# Side-chain changes in a nanobody designed against thioredoxin

The starting design was a 114-residue nanobody, modelled with its CDR2 loop lying against a thioredoxin from Pancrustacea.

Target sequence: MGAVRVINDDGQFHGEMSNAGTKLVVVDFTATWCGPCQRIAPVFEQLSVKYLNAVFLKVDVDKYAETAAGQGVSAMPTFIFYRNRTRLGLCQGADPSGLTHVRGFV

Starting nanobody: QVQLVESGGGLVQAGGSLRLSCAASGSISNAKAAGWYRQAPGKQRELVAAISSKGFLSYADSVKGRFTLSRDNAKNTVYLQMNSLKPEDTAVYYCNVRKRVNYWGQGTQVTVSS

Structure prediction before any mutation:
């Protein structure tokens, strides 16, 4: 519970958004070739177990480029915060301080 | 088989700029990613900047805002514009193209003096 959910297809992304209800959804847009993405991944996992009332998703942009582009992602890592399918904000880069937004949105 | 040739390295004073070029012998438009890594003495090779075939970018946090990666698919070339250089940017810079396998250049030395 609270663990990061890895998106396996484009339909699953939209399904997770629908199934979240009014919960905060935080999406990590990442790639296997992205060193900074790998360095910050443990922080994202820690947040997923700390904030059990939020949904944490991981999207590989190489596998799901249309989903990532449709959400306006251009650089990795990008973390986007949603509620009720509405984007609340984003942060880019491997700086953990950007992820403190989770506390403010929960 | 893809051959990669780097150019543009050299010695520069802190605060200066350099532009690295990497010419590929084959198409890079369908590569999974293309970009630059660097390795300083005694350190592991690290990603500096890379771009995917769909235009997704990643920069190391230490270079973000100072370095700009660009790609010219028609010339099969990637460029790294390095501004506001610091002594800690001193390293060998390697071009990388990821297809089914990783292709690497021989490296080009960048030395930033204080």
């Amino acid at each position: 519970m609270g663990a990061v959910r890895v998106i396996n297809d484009d339909g699953q992304f939209h399904g997770e958004m629908s199934n979240a209800g009014t919960k905060l959804v935080v999406v990590d847009f990442t790639a296997t070739w992205c060193g900074p993405c790998q360095r910050i991944a443990p922080v994202f996992e820690q947040l997923s177990v700390k904030y059990l009332n939020a949904v944490f998703l991981k999207v590989d942009v190489d596998k799901y480029a249309e989903t990532a582009a449709g959400q306006g992602v251009s650089a990795m890592p990008t973390f986007i915060f949603y509620r009720n399918r509405t984007r609340l904000g984003l942060c880019q880069g491997a700086d953990p301080s950007g992820l403190t937004h989770v506390r403010g949105f929960v | 088989q893809v051959q990669l040739v780097e150019s543009g390295g050299g010695l520069v004073q802190a605060g200066g700029s350099l532009r690295l070029s990497c010419a590929a012998s084959g198409s890079i438009s369908n590569a999974k990613a293309a970009g630059w890594y660097r390795q300083a003495p005694g350190k592991q090779r690290e990603l500096v900047a890379a771009i995917s075939s769909k235009g997704f970018l990643s920069y190391a946090d230490s270079v973000k805002g100072r370095f700009t990666l660009s790609r010219d698919n028609a010339k099969n070339t990637v460029y790294l514009q390095m501004n506001s250089l610091k002594p800690e940017d001193t390293a060998v810079y390697y071009c990388n193209v990821r297809k089914r396998v990783n292709y690497w250049g021989q490296g080009t030395q960048v030395t930033v003096s204080s």

Residues are numbered sequentially along each chain, not by an antibody scheme. All structures and binding outcomes described here came from computation, and none from measurement.

The nanobody's Lys32, Ala33, Ala50, Ser52, Ser58 and Arg98 gathered around target Trp33. Its Phe56 rested among target Val61, Ala65, Ala68, Val73, Ser74 and Met76, while Leu57 made backbone-to-backbone hydrogen bonds with target Ser74 and Met76. Every change below was made to the nanobody, and each variant was compared with the template, the best design up to that point.

## Ser52→Tyr/Ser58→Ile/Arg98→Met

All three original residues lay against target Trp33; Ser58 also met target Cys34 and hydrogen-bonded to the Met76 backbone. The variant was inferior by the score. It had no reliable pose, possibly because larger side chains at 52 and 58 crowded the tryptophan.

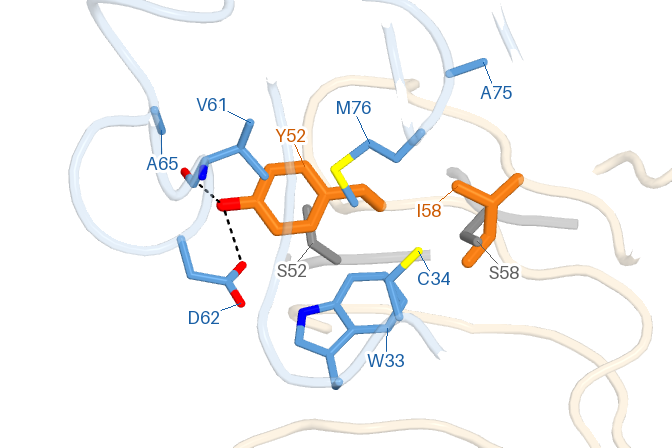
Ser58→Ile and Ser52→Tyr near target Trp33, Cys34 and Met76, with old side chains gray, new ones orange and target residues blue. Throughout, dashed lines are the polar contacts of just the one model drawn; the text goes by what most predictions agree on, which may be fewer bonds.

## Ser52→Val/Tyr59→Val

In CDR2, Ser52 contacted target Trp33, and Tyr59 only grazed target Pro36 and Met76. The score placed this pair below the template. No dependable pose emerged, leaving it unclear which valine was responsible.

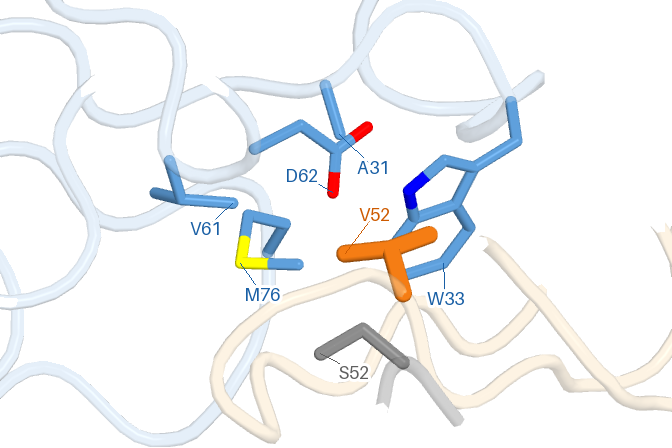
Ser52→Val near target Trp33 and Asp62, with the variant laid onto the template's pose.

## Ser52→Gly/Phe56→Tyr/Ser58→Lys

Both serines flanked target Trp33, and Phe56 occupied the largely nonpolar patch around target Val61. This combination also proved inferior, and the model could not place it with confidence. Burying a hydroxyl at 56 or a charge at 58 may have been costly.

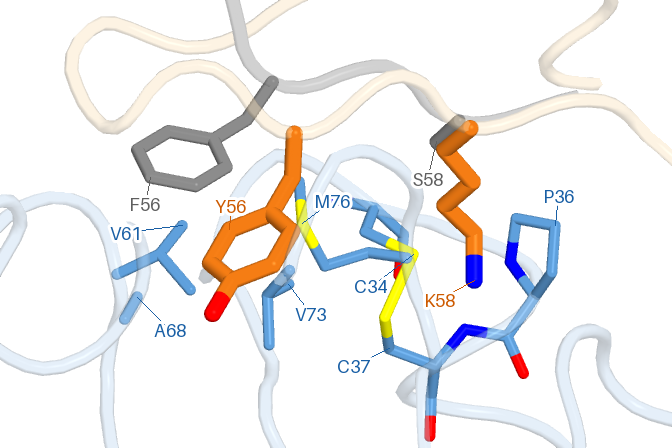
Phe56→Tyr and Ser58→Lys near target Cys34, Val61 and Met76, superimposed on the template's pose.

## Ser52→Asn

Ser52, whose contact was with target Trp33, was here changed alone. The variant was far superior by the score and became the template. Asn52 stayed against the tryptophan and added a hydrogen bond to target Asp62. Its amide probably reached a carboxylate that the shorter serine could not.

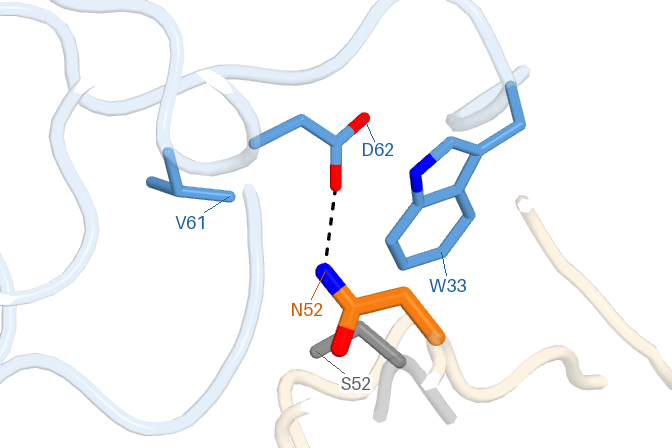
Ser52→Asn beside target Trp33, Val61 and Asp62.

## Phe56→Val/Ser58→Leu/Tyr59→Glu

Phe56 covered the target's nonpolar patch, Ser58 bonded to the target Met76 backbone, and Tyr59 brushed target Pro36 and Met76. The result was far inferior, with no trustworthy pose. Valine may have underfilled the patch, although either accompanying change could have contributed.

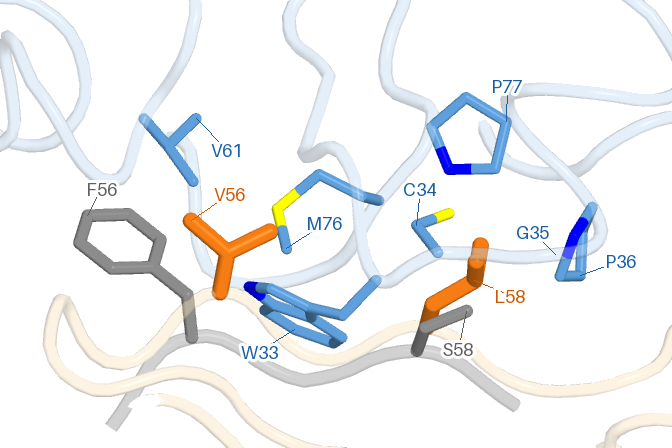
Phe56→Val and Ser58→Leu near target Trp33, Val61 and Met76, laid onto the template's pose.

## Lys32→Ile

In the current template, Lys32 of CDR1 made only glancing contact with target Trp33 and Asp62. The variant scored about level with the template and was not retained. Isoleucine skimmed the same residues, suggesting that the lysine's charge contributed little.

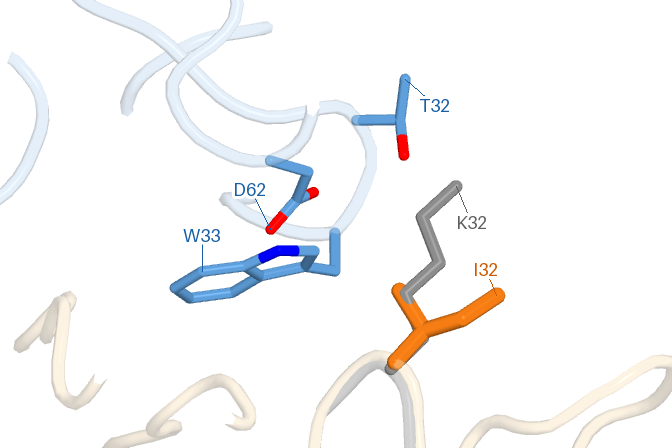
Lys32→Ile near target Thr32, Trp33 and Asp62.

## Lys54→Met/Phe56→Arg

Both CDR2 residues touched target Ala65, with Phe56 extending across the neighbouring patch. By the score, the variant was far inferior. Its placement was uncertain; a charged guanidinium group would plausibly suit that nonpolar surface poorly, though the effect of methionine could not be separated.

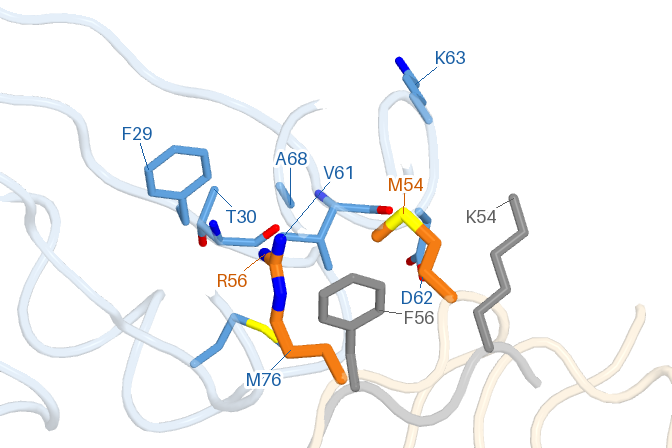
Phe56→Arg and Lys54→Met near target Val61, Ala68 and Met76, overlaid on the template's pose.

## Lys32→Tyr

Lys32 sat at the margin of target Trp33 and Asp62. Tyrosine here was far inferior and left no credible pose. Since isoleucine had been tolerated, the large ring was a likelier cause than the lost charge, although the contacts did not establish this.

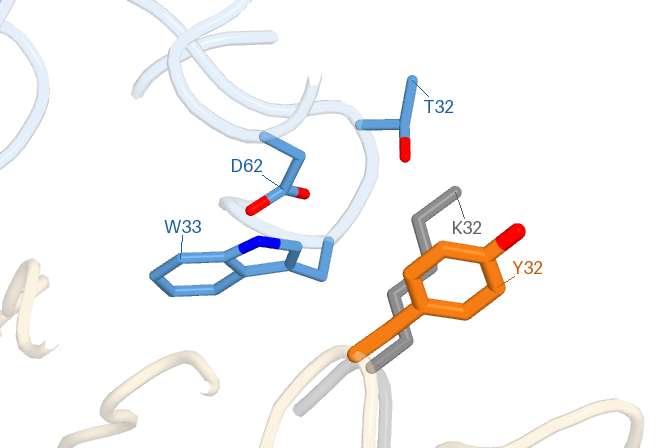
Lys32→Tyr beside target Thr32, Trp33 and Asp62.

## Lys54→Val

Lys54 rested against Ala65, in a target helix. This single change scored far below the template, and the complex was no longer confidently predicted. A short, branched side chain may have lacked the necessary reach, or the positive charge may have mattered near target Asp62 and Glu66.

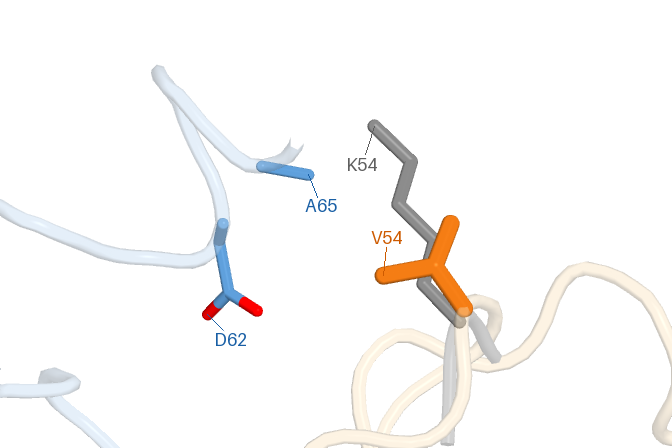
Lys54→Val near target Asp62 and Ala65.

## Lys32→His/Ile51→Glu

Lys32 and the CDR2 residue Ile51 both grazed target Trp33, and Lys32 also approached target Asp62. The pair was inferior by the score. His32 kept only the faint contact with Asp62, Glu51 still brushed Trp33, and framework Leu47 lost its contact with target Cys34. Replacing a hydrophobic residue with a charged one at 51 may have unsettled the loop.

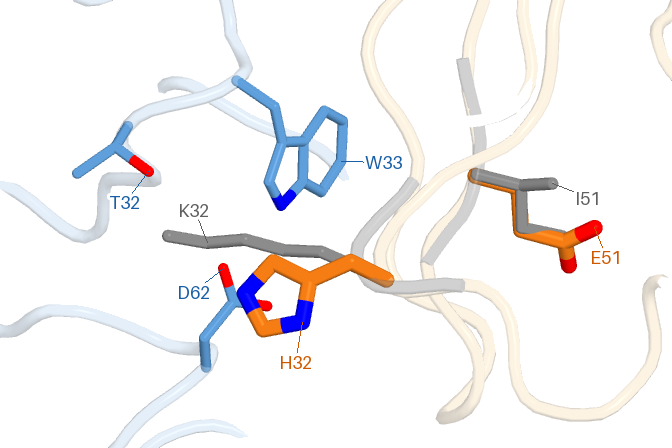
Lys32→His and Ile51→Glu near target Thr32, Trp33 and Asp62.

## Ser58→Phe

Ser58 fitted against target Trp33 and Cys34 and hydrogen-bonded to the Met76 backbone. The variant came out far inferior. Phe58 spread over target Trp33, Cys34, Pro36, Met76 and Pro77, but the hydrogen bond disappeared and Leu47 left target Cys34. Despite its broader contact, the ring probably wedged the surfaces apart.

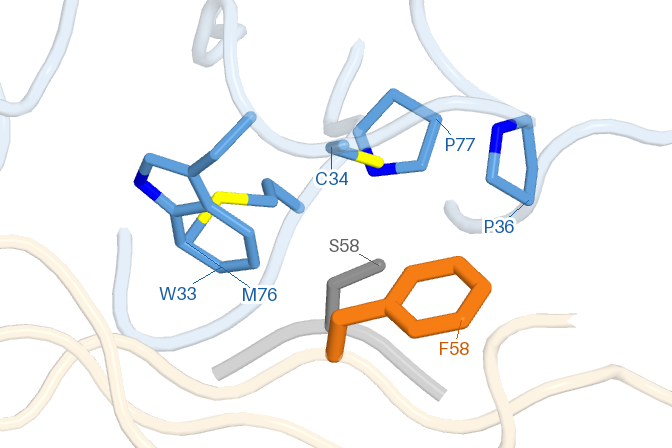
Ser58→Phe among target Trp33, Cys34, Pro36, Met76 and Pro77.

## Lys54→Arg/Ser58→Ala

Lys54 lay on target Ala65, and Ser58 combined contact with target Trp33 and Cys34 with its bond to Met76. This variant was superior by the score, and both changes were carried forward. Arg54 remained on Ala65, while Ala58 kept both packing contacts without the hydrogen bond. Small size thus appeared more important than a hydroxyl at 58, but neither change could be credited alone.

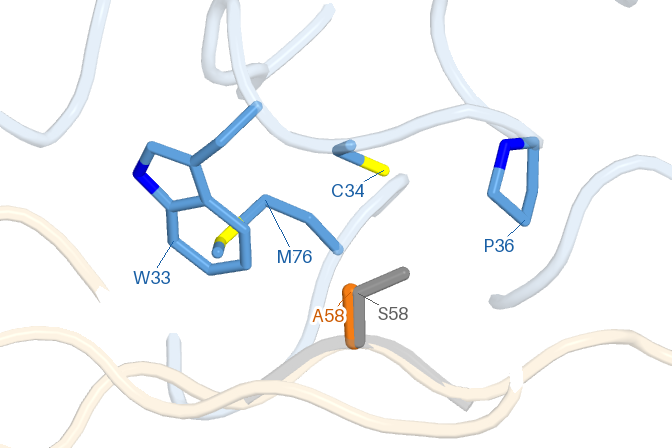
Ser58→Ala beside target Trp33, Cys34 and Met76.

## Asn52→Ser/Arg54→Ala/Ala58→Ser

Asn52 bonded to target Asp62, Arg54 met target Ala65, and Ala58 touched target Trp33 and Cys34. The score judged the variant far inferior. Ser58 regained its bond to target Met76, but the Asp62 bond vanished, Ala54 scarcely reached Ala65, and framework Lys64 lost a hydrogen bond to the target Gln92 backbone. The losses at 52 and 54 were plausible causes, consistent with the earlier single changes there.

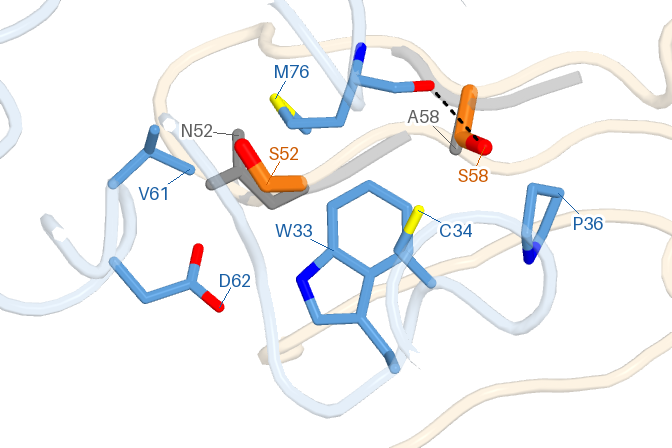
Ala58→Ser and Asn52→Ser near target Trp33, Asp62 and Met76.

## Leu57→Tyr/Arg98→Lys/Asn102→Ser

Leu57 paired with the target backbone at Ser74 and Met76 and lay on Ala75. In CDR3, Arg98 touched target Trp33, whereas Asn102 had no lasting target contact. The variant was superior and became the template, with all three changes. Tyr57 preserved the leucine's interactions and added packing on target Ser74, Lys98 stayed on Trp33, and Ser102 remained uninvolved. Ala58 gained contact with target Met76, while Lys64 lost its bond to target Gln92. Fuller coverage of the target loop may have helped, though tyrosine was not tested alone.

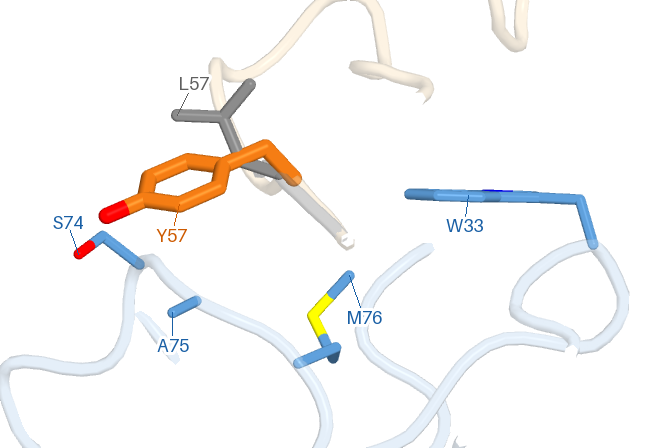
Leu57→Tyr alongside target Ser74, Ala75 and Met76.

## Gly55→Asp/Lys98→Arg

Gly55 of CDR2 lightly touched target Ser74, and Lys98 leaned on target Trp33. The outcome was inferior by the score. Asp55 still only skimmed Ser74, and Arg98 merely grazed target Thr32 and Trp33. Looser contact with the tryptophan or the loss of glycine's flexibility could have been responsible.

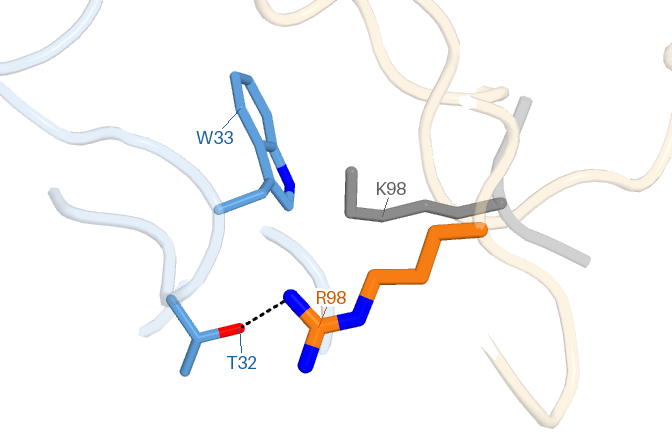
Lys98→Arg near target Thr32 and Trp33.

## Ala34→Pro/Lys99→Tyr

Neither Ala34 in CDR1 nor Lys99 in CDR3 made persistent contact with the target. The variant was roughly equal to the template, which was kept. Both new residues also stayed off the interface, which probably explained the similar score, although Lys98 lost its packing on target Trp33.

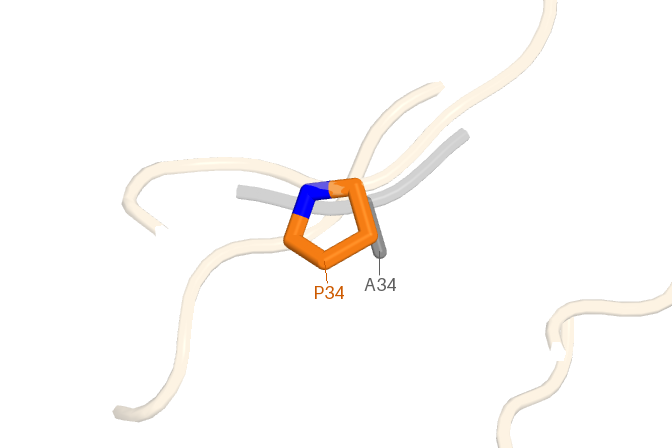
Ala34→Pro, with no target residue close enough to be drawn.

## The final design

The best design overall carried Ser52→Asn/Lys54→Arg/Leu57→Tyr/Ser58→Ala/Arg98→Lys/Asn102→Ser.

Final nanobody: QVQLVESGGGLVQAGGSLRLSCAASGSISNAKAAGWYRQAPGKQRELVAAINSRGFYAYADSVKGRFTLSRDNAKNTVYLQMNSLKPEDTAVYYCNVKKRVSYWGQGTQVTVSS

It was far superior to the starting design by the score, and its interface was predicted with confidence. The final model also showed salt bridges from Arg54 to target Glu66 and from framework Asp61 to target Arg39.

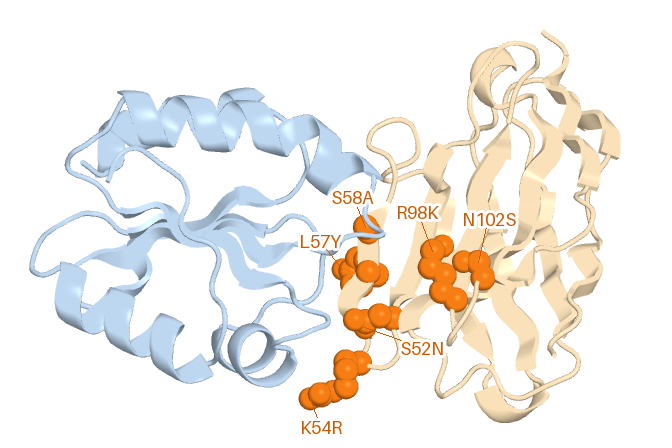
The whole final complex, with the target pale blue, the nanobody pale orange and side chains that differ from the start as orange spheres.

## What the target asks of a binder

The predictions favored a close fit around target Trp33 and Cys34, supplied by the nanobody's Ala33, Leu47, Ala50, Asn52, Ala58 and Lys98. The clearest single gain came from asparagine at 52, which could both touch the tryptophan and hydrogen-bond to target Asp62. Position 58 was best kept small, and 54 long and positively charged beside target Ala65 and Glu66. Phenylalanine at 56 suited the nonpolar patch; every variant replacing it was inferior, although each carried other changes. At 57, the favored residue was a tyrosine that covered target Ser74 and Ala75 while maintaining the backbone pairing.

The predictions argued most directly against phenylalanine at 58, tyrosine at 32 and valine at 54, and more tentatively against acidic residues at 51 and 55. Added bulk near target Trp33 was no substitute for a snug fit and a well-placed hydrogen bond.